The target was the CRIM domain of human MAPKAP1 (target of rapamycin complex 2 subunit MAPKAP1).

Target sequence: QSILSVRLEQCPLQLNNPFNEYSKFDGKGHVGTTATKKIDVYLPLHSSQDRLLPMTVVTMASARVQDLIGLICWQYTSEGREPKLNDNVSAYCLHIAEDDGEVDTDFPPLDSNEPIHKFGFSTLALVEK

Starting minibinder sequence: GLSKRELKELIEFLKRIIRFLARHGHSRSPFGQMLFKYYQYLQLQLYIMEEEEEEERRREERRRNQ

Co-folded model of the target and the binder:
Amino acid sequence: QSILSVRLEQCPLQLNNPFNEYSKFDGKGHVGTTATKKIDVYLPLHSSQDRLLPMTVVTMASARVQDLIGLICWQYTSEGREPKLNDNVSAYCLHIAEDDGEVDTDFPPLDSNEPIHKFGFSTLALVEK
Amino acid sequence: GLSKRELKELIEFLKRIIRFLARHGHSRSPFGQMLFKYYQYLQLQLYIMEEEEEEERRREERRRNQ
């Protein structure tokens, strides 16, 4: 089995991305022409291996928190990451995270209806409700 | 206004108060909600200051390279 055979067998996961509608909030390619914001997102999944490495997303600054959650899920899935996310974006919220990925759940999550440009946070964590 | 250092000190102080209120069940009180909104506002001001400083450093670097 070649490396190409393994990659082709995994292509349906990328083509069948349940979060595709949120790709419109991807700000990559718009930096400098439209207001965008770069955010490092920690994913405190049960696997400890991925807890230390954030996923960097670039969002349209006009996106709402819920749209950013969808974009995060879209990028995560498009990159073929495991484990698979819940298909329901409403299963998640965003919390403020420290630069090392530490999440203080004493802080409330961000309001899902507020636009991203109202916040000065560059490091967040995706947390299942 | 506040200097960058003073703003960072105020942000750290507010974080401690917000955590205290949350641990005692007061995060949803009118005061707790007001403090969290103010904390968000201060973090936005800090972000703006840091972005402006980074842009000024880029302009100065370009000038030196001419």

All structures and binding changes described here were computed predictions, not measurements.

## Variant 1: position 44

The first swap was L to S at position 44, in the binder's second helix, where leucine rested against target K118. It was predicted to impair binding severely, and the starting design remained the incumbent. The binder could not be placed reliably, which suggests that serine was too small or too polar to replace leucine's packing.

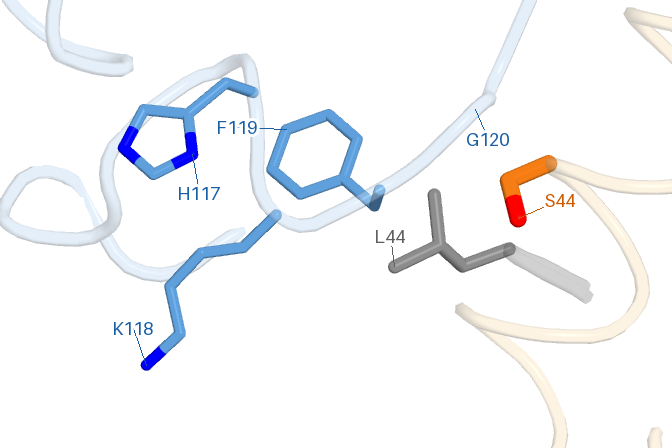
L to S at position 44, with the old side chain gray, the new one orange, and target H117, K118, F119 and G120 blue. Here and below, any dashes link polar atoms that lie close in one sampled model; a bond that most other predictions lack is treated as absent in the text.

## Variant 2: position 33

Q to M at position 33 replaced a second-helix residue that had no stable contact with the target. The swap was predicted to improve binding, and this variant became the incumbent. Methionine lay against target P108, as binder R28 now did, while binder R23 lost its salt bridge to target D106. Covering the proline ring with a flexible, nonpolar side chain probably supplied the gain.

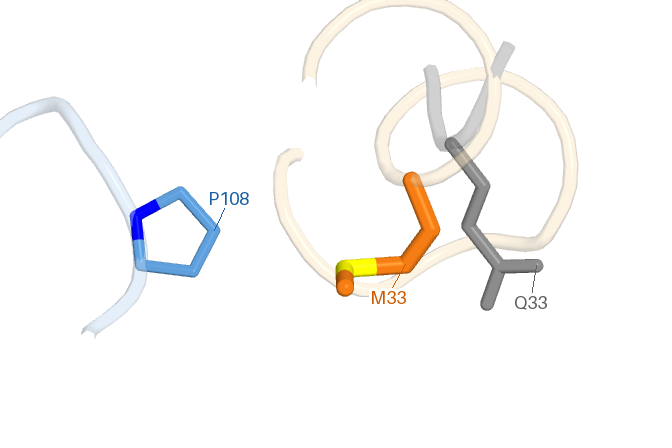
Q to M at position 33, beside target P108.

## Variant 3: position 36

F to Y at position 36 added a hydroxyl to a second-helix ring that touched target F107 and P108. This was predicted to diminish binding and was dropped. Tyrosine kept both contacts and hydrogen-bonded to the P108 backbone, and binder K15 paired with target E98. However, binder R28 and M33 both left P108, so accommodating the hydroxyl may have cost more packing than its bond repaid.

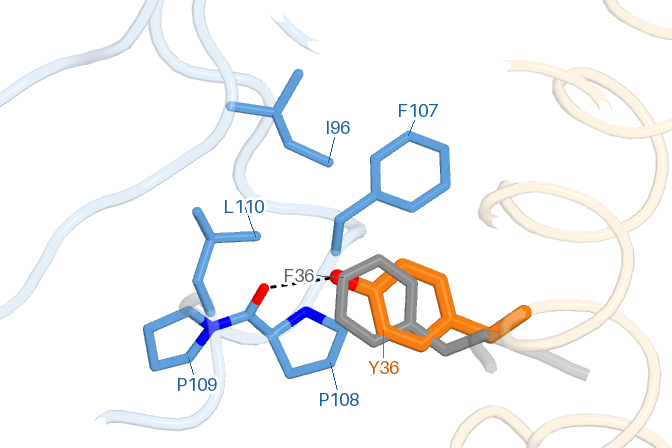
F to Y at position 36, with target I96 and F107 through L110.

## Variant 4: positions 28, 40 and 44

Three swaps came together: R to V at position 28, Q to W at position 40 and L to Q at position 44. Loop residue R28 had touched target P108, Q40 had met target F119 and F121, and L44 had met target K118. The set was predicted to impair binding sharply and was discarded. No dependable complex emerged. Another polar replacement for L44 was a plausible cause, though either other swap could have contributed.

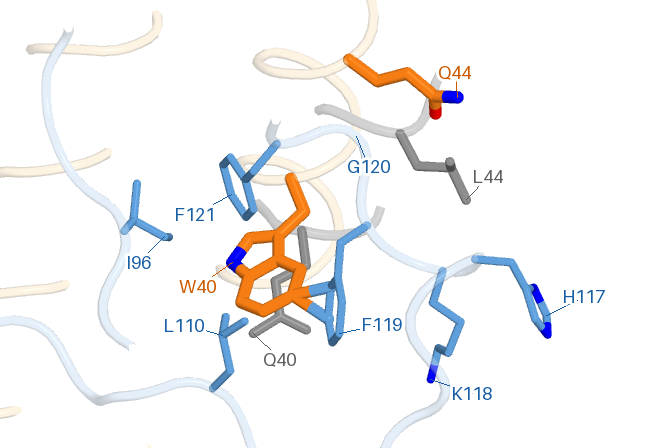
Q to W at position 40 and L to Q at position 44, with target I96, L110 and H117 through F121.

## Variant 5: positions 35 and 36

L to A at position 35 accompanied F to W at position 36. L35 had no lasting target contact, while F36 lay against target F107 and P108. The pair was predicted to diminish binding greatly, so the incumbent stood.

Tryptophan kept those contacts and added target I96, and binder K15 and R23 gained salt bridges. But binder I18, A22 and R28 lost their packing against target F107, D106 and P108, respectively. The larger ring, the loss of leucine's support within the binder, or both may have shifted the helices.

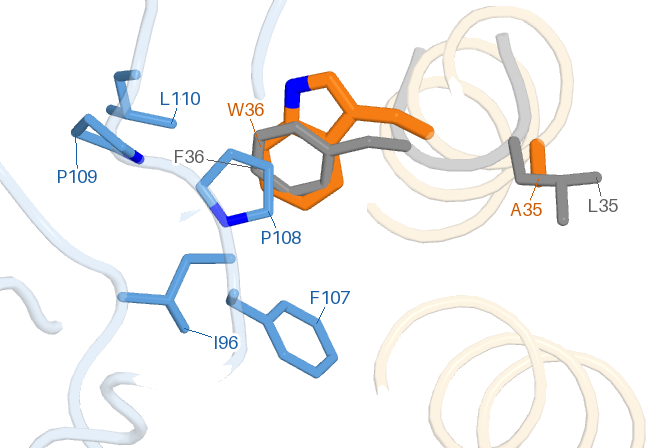
L to A at position 35 and F to W at position 36, with target I96 and F107 through L110.

## Variant 6: positions 28, 40 and 43

This variant combined R to L at position 28, Q to V at position 40 and Q to M at position 43. R28 had touched target P108, both glutamines had touched target F121, and Q40 also reached target F119. Together the swaps were predicted to boost binding slightly, and all were carried forward.

V40 and M43 kept their predecessors' partners, L28 only grazed P108, and binder R23 regained its salt bridge to target D106. Nonpolar side chains may have suited the two phenylalanines, but no swap could be credited alone.

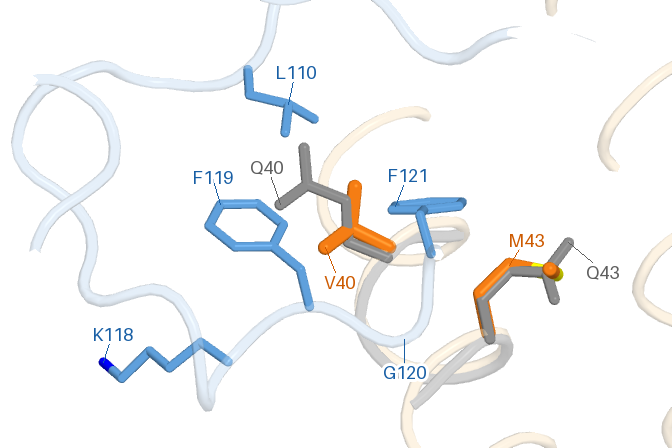
Q to V at position 40 and Q to M at position 43, with target L110 and K118 through F121.

## Variant 7: positions 36 and 40

F to W at position 36 was paired with V to Q at position 40, a return to the starting residue there. In the incumbent, F36 contacted target I96, F107 and P108, and V40 contacted target F119 and F121. The combination was predicted to improve binding and became the new incumbent.

W36 touched target F107, P108, L110 and F121, while Q40 kept valine's partners. Binder R19 added salt bridges to target E98 and D106, and binder L28 settled against P108. The broad indole plausibly spanned the hydrophobic patch better. Unlike variant 5, this design had L35, L28 and M43, so tryptophan's value seemed to depend on its surroundings, and its effect was not separated from that of Q40.

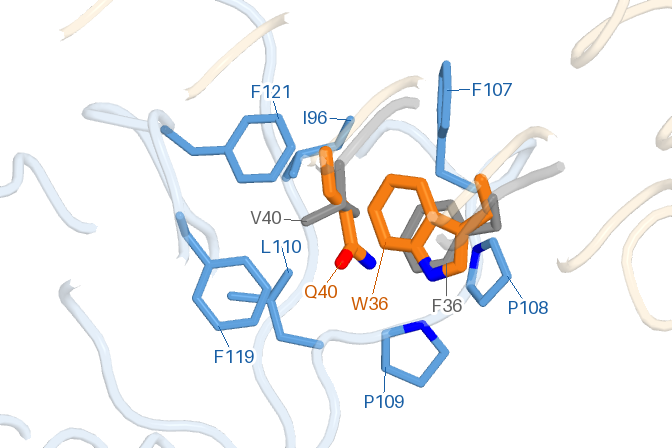
F to W at position 36 and V to Q at position 40, with target residues including F107, P108, L110, F119 and F121.

## Variant 8: positions 19 and 44

The swaps were R to K at position 19 and L to Y at position 44. From the first helix, R19 had formed salt bridges with target E98, D104 and D106, while L44 had leaned on target K118 and F119. Predicted binding hardly moved, and the incumbent stayed.

K19 held D104 and D106, and binder K15 picked up E98, perhaps compensating, although binder R23 lost its bridge. Y44 merely brushed target H117 through G120, yet its bulk may have preserved cover that serine could not.

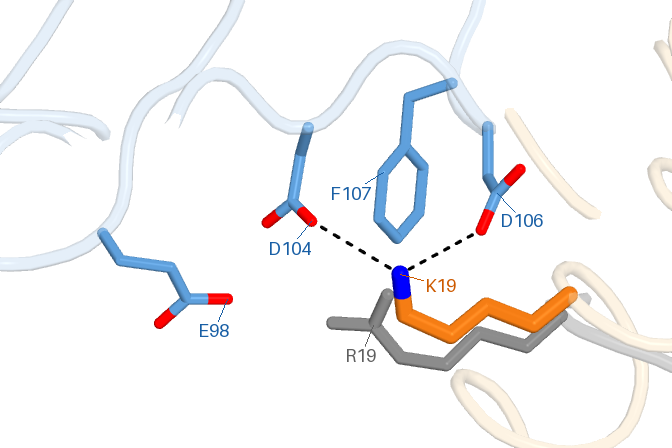
R to K at position 19, with target E98, D104, D106 and F107.

## Variant 9: positions 30 and 43

P to V at position 30 changed a residue with no regular target partner, and M to N at position 43 changed one lying on target F121. The pair was predicted to leave binding about the same and was not kept. V30 stayed out of the interface and N43 still met F121, suggesting that this contact did not require methionine.

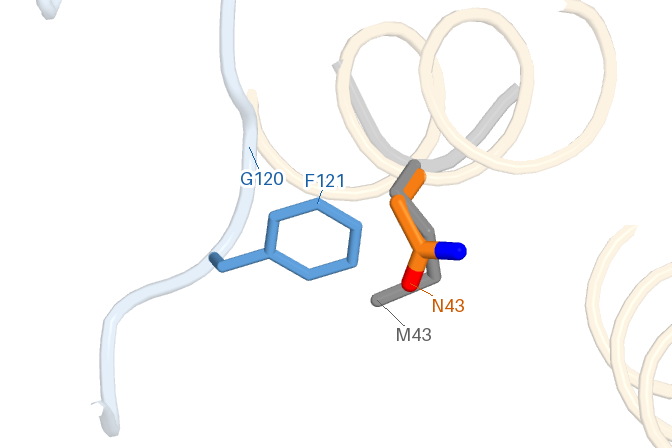
M to N at position 43, with target G120 and F121.

## Variant 10: position 13

F to I at position 13 altered a first-helix residue outside the interface. Binding was predicted to be essentially unchanged, and the incumbent held. Isoleucine also made no stable target contact. Binder R23 lost its salt bridge to target D106, which hinted that this bridge was dispensable.

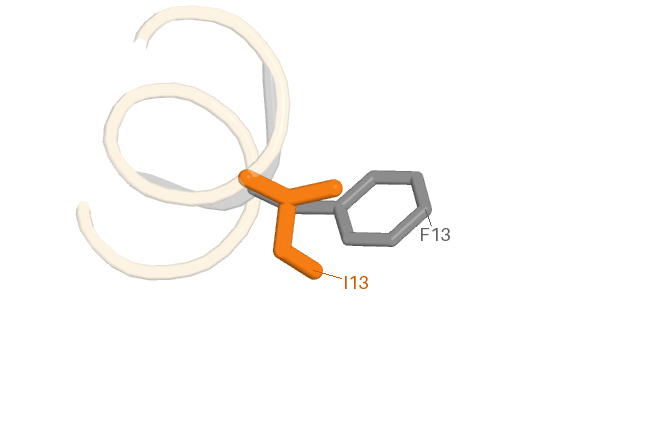
F to I at position 13, with no target residue near enough to show.

## Variant 11: positions 19 and 27

R to K at position 19 came with S to Y at position 27. R19 had paired with target E98, D104 and D106, while S27, in the binder's loop, skimmed target D106 and P108. The prediction showed little change in binding, and neither swap was retained. Binder K15 again took over E98 as K19 kept the aspartates. Y27 lay on P108 while binder L28 withdrew, apparently trading one contact for another.

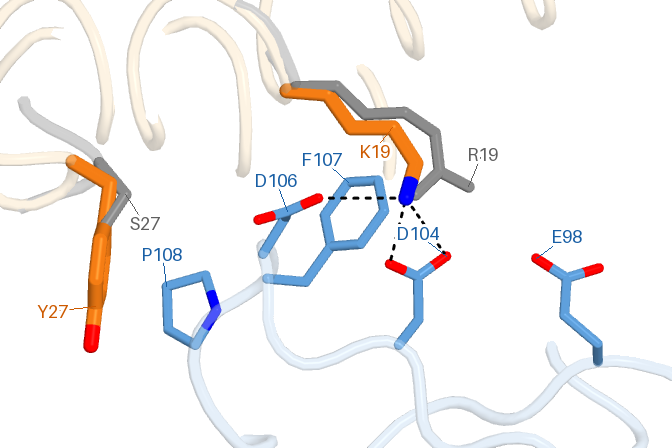
R to K at position 19 and S to Y at position 27, with target E98, D104, D106, F107 and P108.

## Variant 12: position 22

A to S at position 22 modified a small first-helix residue sitting against target D106. The swap was predicted to neither boost nor diminish binding appreciably, so alanine stayed. Serine preserved the packing and added a hydrogen bond to the D106 backbone, which may only have repaid the cost of taking its hydroxyl out of water.

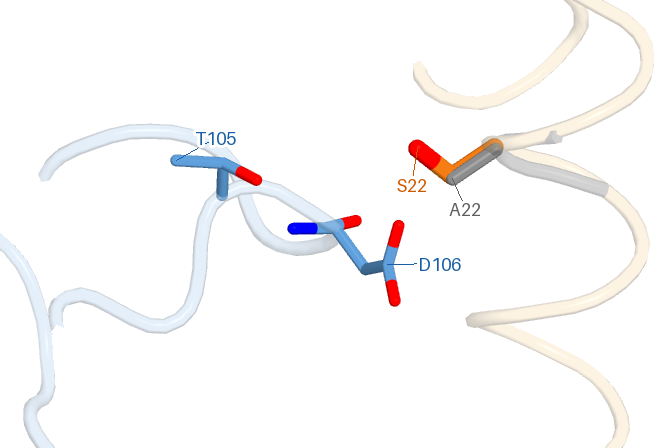
A to S at position 22, with target T105 and D106.

## Variant 13: positions 22, 43 and 60

This variant joined A to S at position 22, M to N at position 43 and E to G at position 60. A22 had touched target D106, M43 had touched target F121, and E60 had no steady partner on the target. Computed binding stayed roughly level, leaving the incumbent in place. S22 hydrogen-bonded to both the backbone and side chain of D106, N43 kept F121, and G60 remained uninvolved. Extra hydrogen bonds again seemed to offer little.

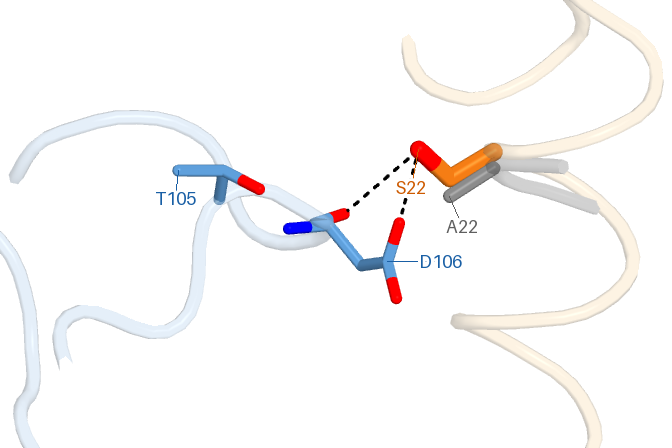
A to S at position 22, alongside target T105 and D106.

## Variant 14: positions 43 and 62

M to N at position 43, which contacted target F121, was combined with R to E at position 62, which lay outside the interface. Binding was predicted to be much as before, and the swaps were set aside. N43 maintained the contact, and the charge reversal probably mattered little because E62 did not engage the target either.

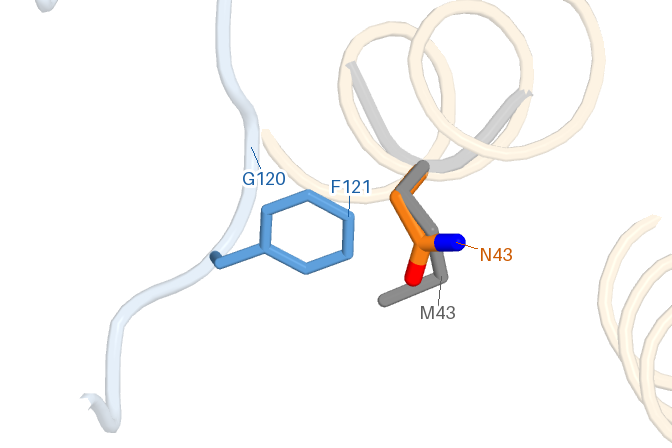
M to N at position 43, next to target G120 and F121.

## Variant 15: positions 36 and 40

W to M at position 36 was tried with Q to L at position 40. W36 had covered target F107, P108, L110 and F121, and Q40 had met target F119 and F121. The swaps were predicted to impair binding heavily and were rejected. There was no trustworthy pose to inspect. Since position 40 had tolerated nonpolar valine, losing the aromatic ring at 36 was the likelier cause, though this was not isolated.

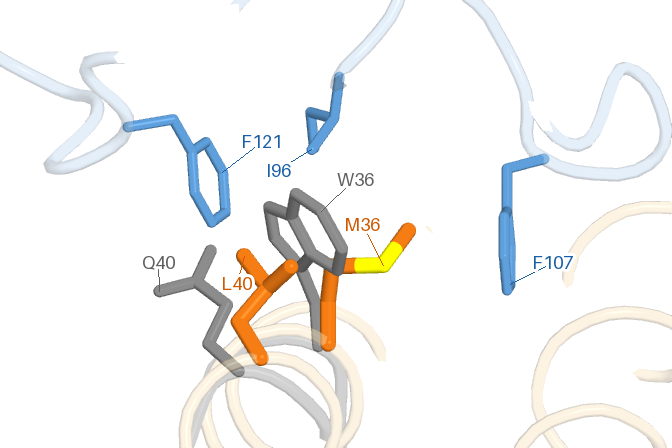
W to M at position 36 and Q to L at position 40, with the old binder overlaid on the new pose near target I96, F107 and F121.

## Variant 16: positions 15 and 19

K to Y at position 15 was combined with R to V at position 19. K15 had rested on target F107, and R19 had bridged target E98, D104 and D106. This was predicted to diminish binding drastically, and the incumbent remained. The binder's placement became uncertain. Removing both positive charges probably left the acidic patch poorly matched, although the changes in shape may also have mattered.

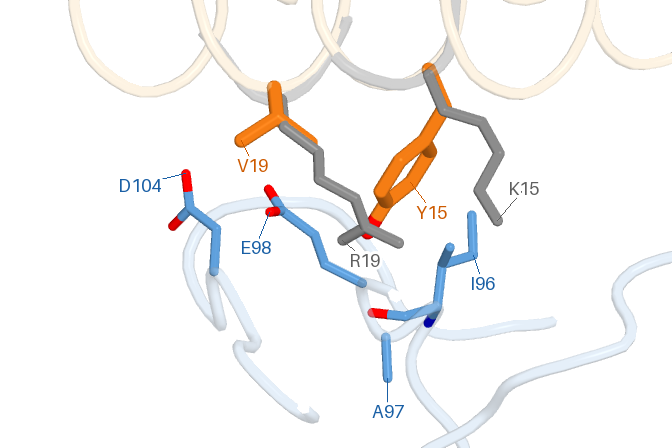
K to Y at position 15 and R to V at position 19, with the old binder overlaid on the new pose near target I96, A97, E98 and D104.

## The resulting design

Variant 7 was the best overall and was predicted to bind far better than the start. It carried R to L at position 28, Q to M at position 33, F to W at position 36 and Q to M at position 43.

Final sequence: GLSKRELKELIEFLKRIIRFLARHGHSLSPFGMMLWKYYQYLMLQLYIMEEEEEEERRREERRRNQ

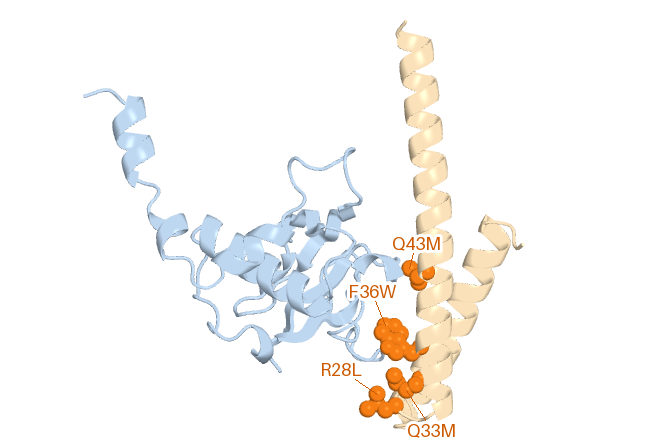
The final complex, with the target pale blue, the binder pale orange, and side chains that differ from the start as orange spheres.

## What the target wanted

The predictions favored broad cover of the target's hydrophobic patch at F107, P108, L110, F119 and F121. Binder position 36 suited an aromatic ring without a hydroxyl, with tryptophan alongside an intact L35 in the best design. Binder L28, Q40 and M43 surrounded it, though 40 also accepted valine and 43 asparagine. M33 helped when introduced but had no steady contact in the final complex. Position 44 suited a bulky, largely nonpolar residue near target K118. Binder I18, Y39 and Y47 also packed against the target but were never varied.

Opposite target E98, D104 and D106, the predictions favored positive charge: arginine or lysine at binder position 19, supported by K15, with alanine or serine fitting at 22. Added hydrogen bonds brought no predicted gain. The changes to avoid were serine at 44 and tyrosine at 36 and, on evidence from combined swaps only, trimming L35, removing the ring at 36, or stripping the charges from both 15 and 19.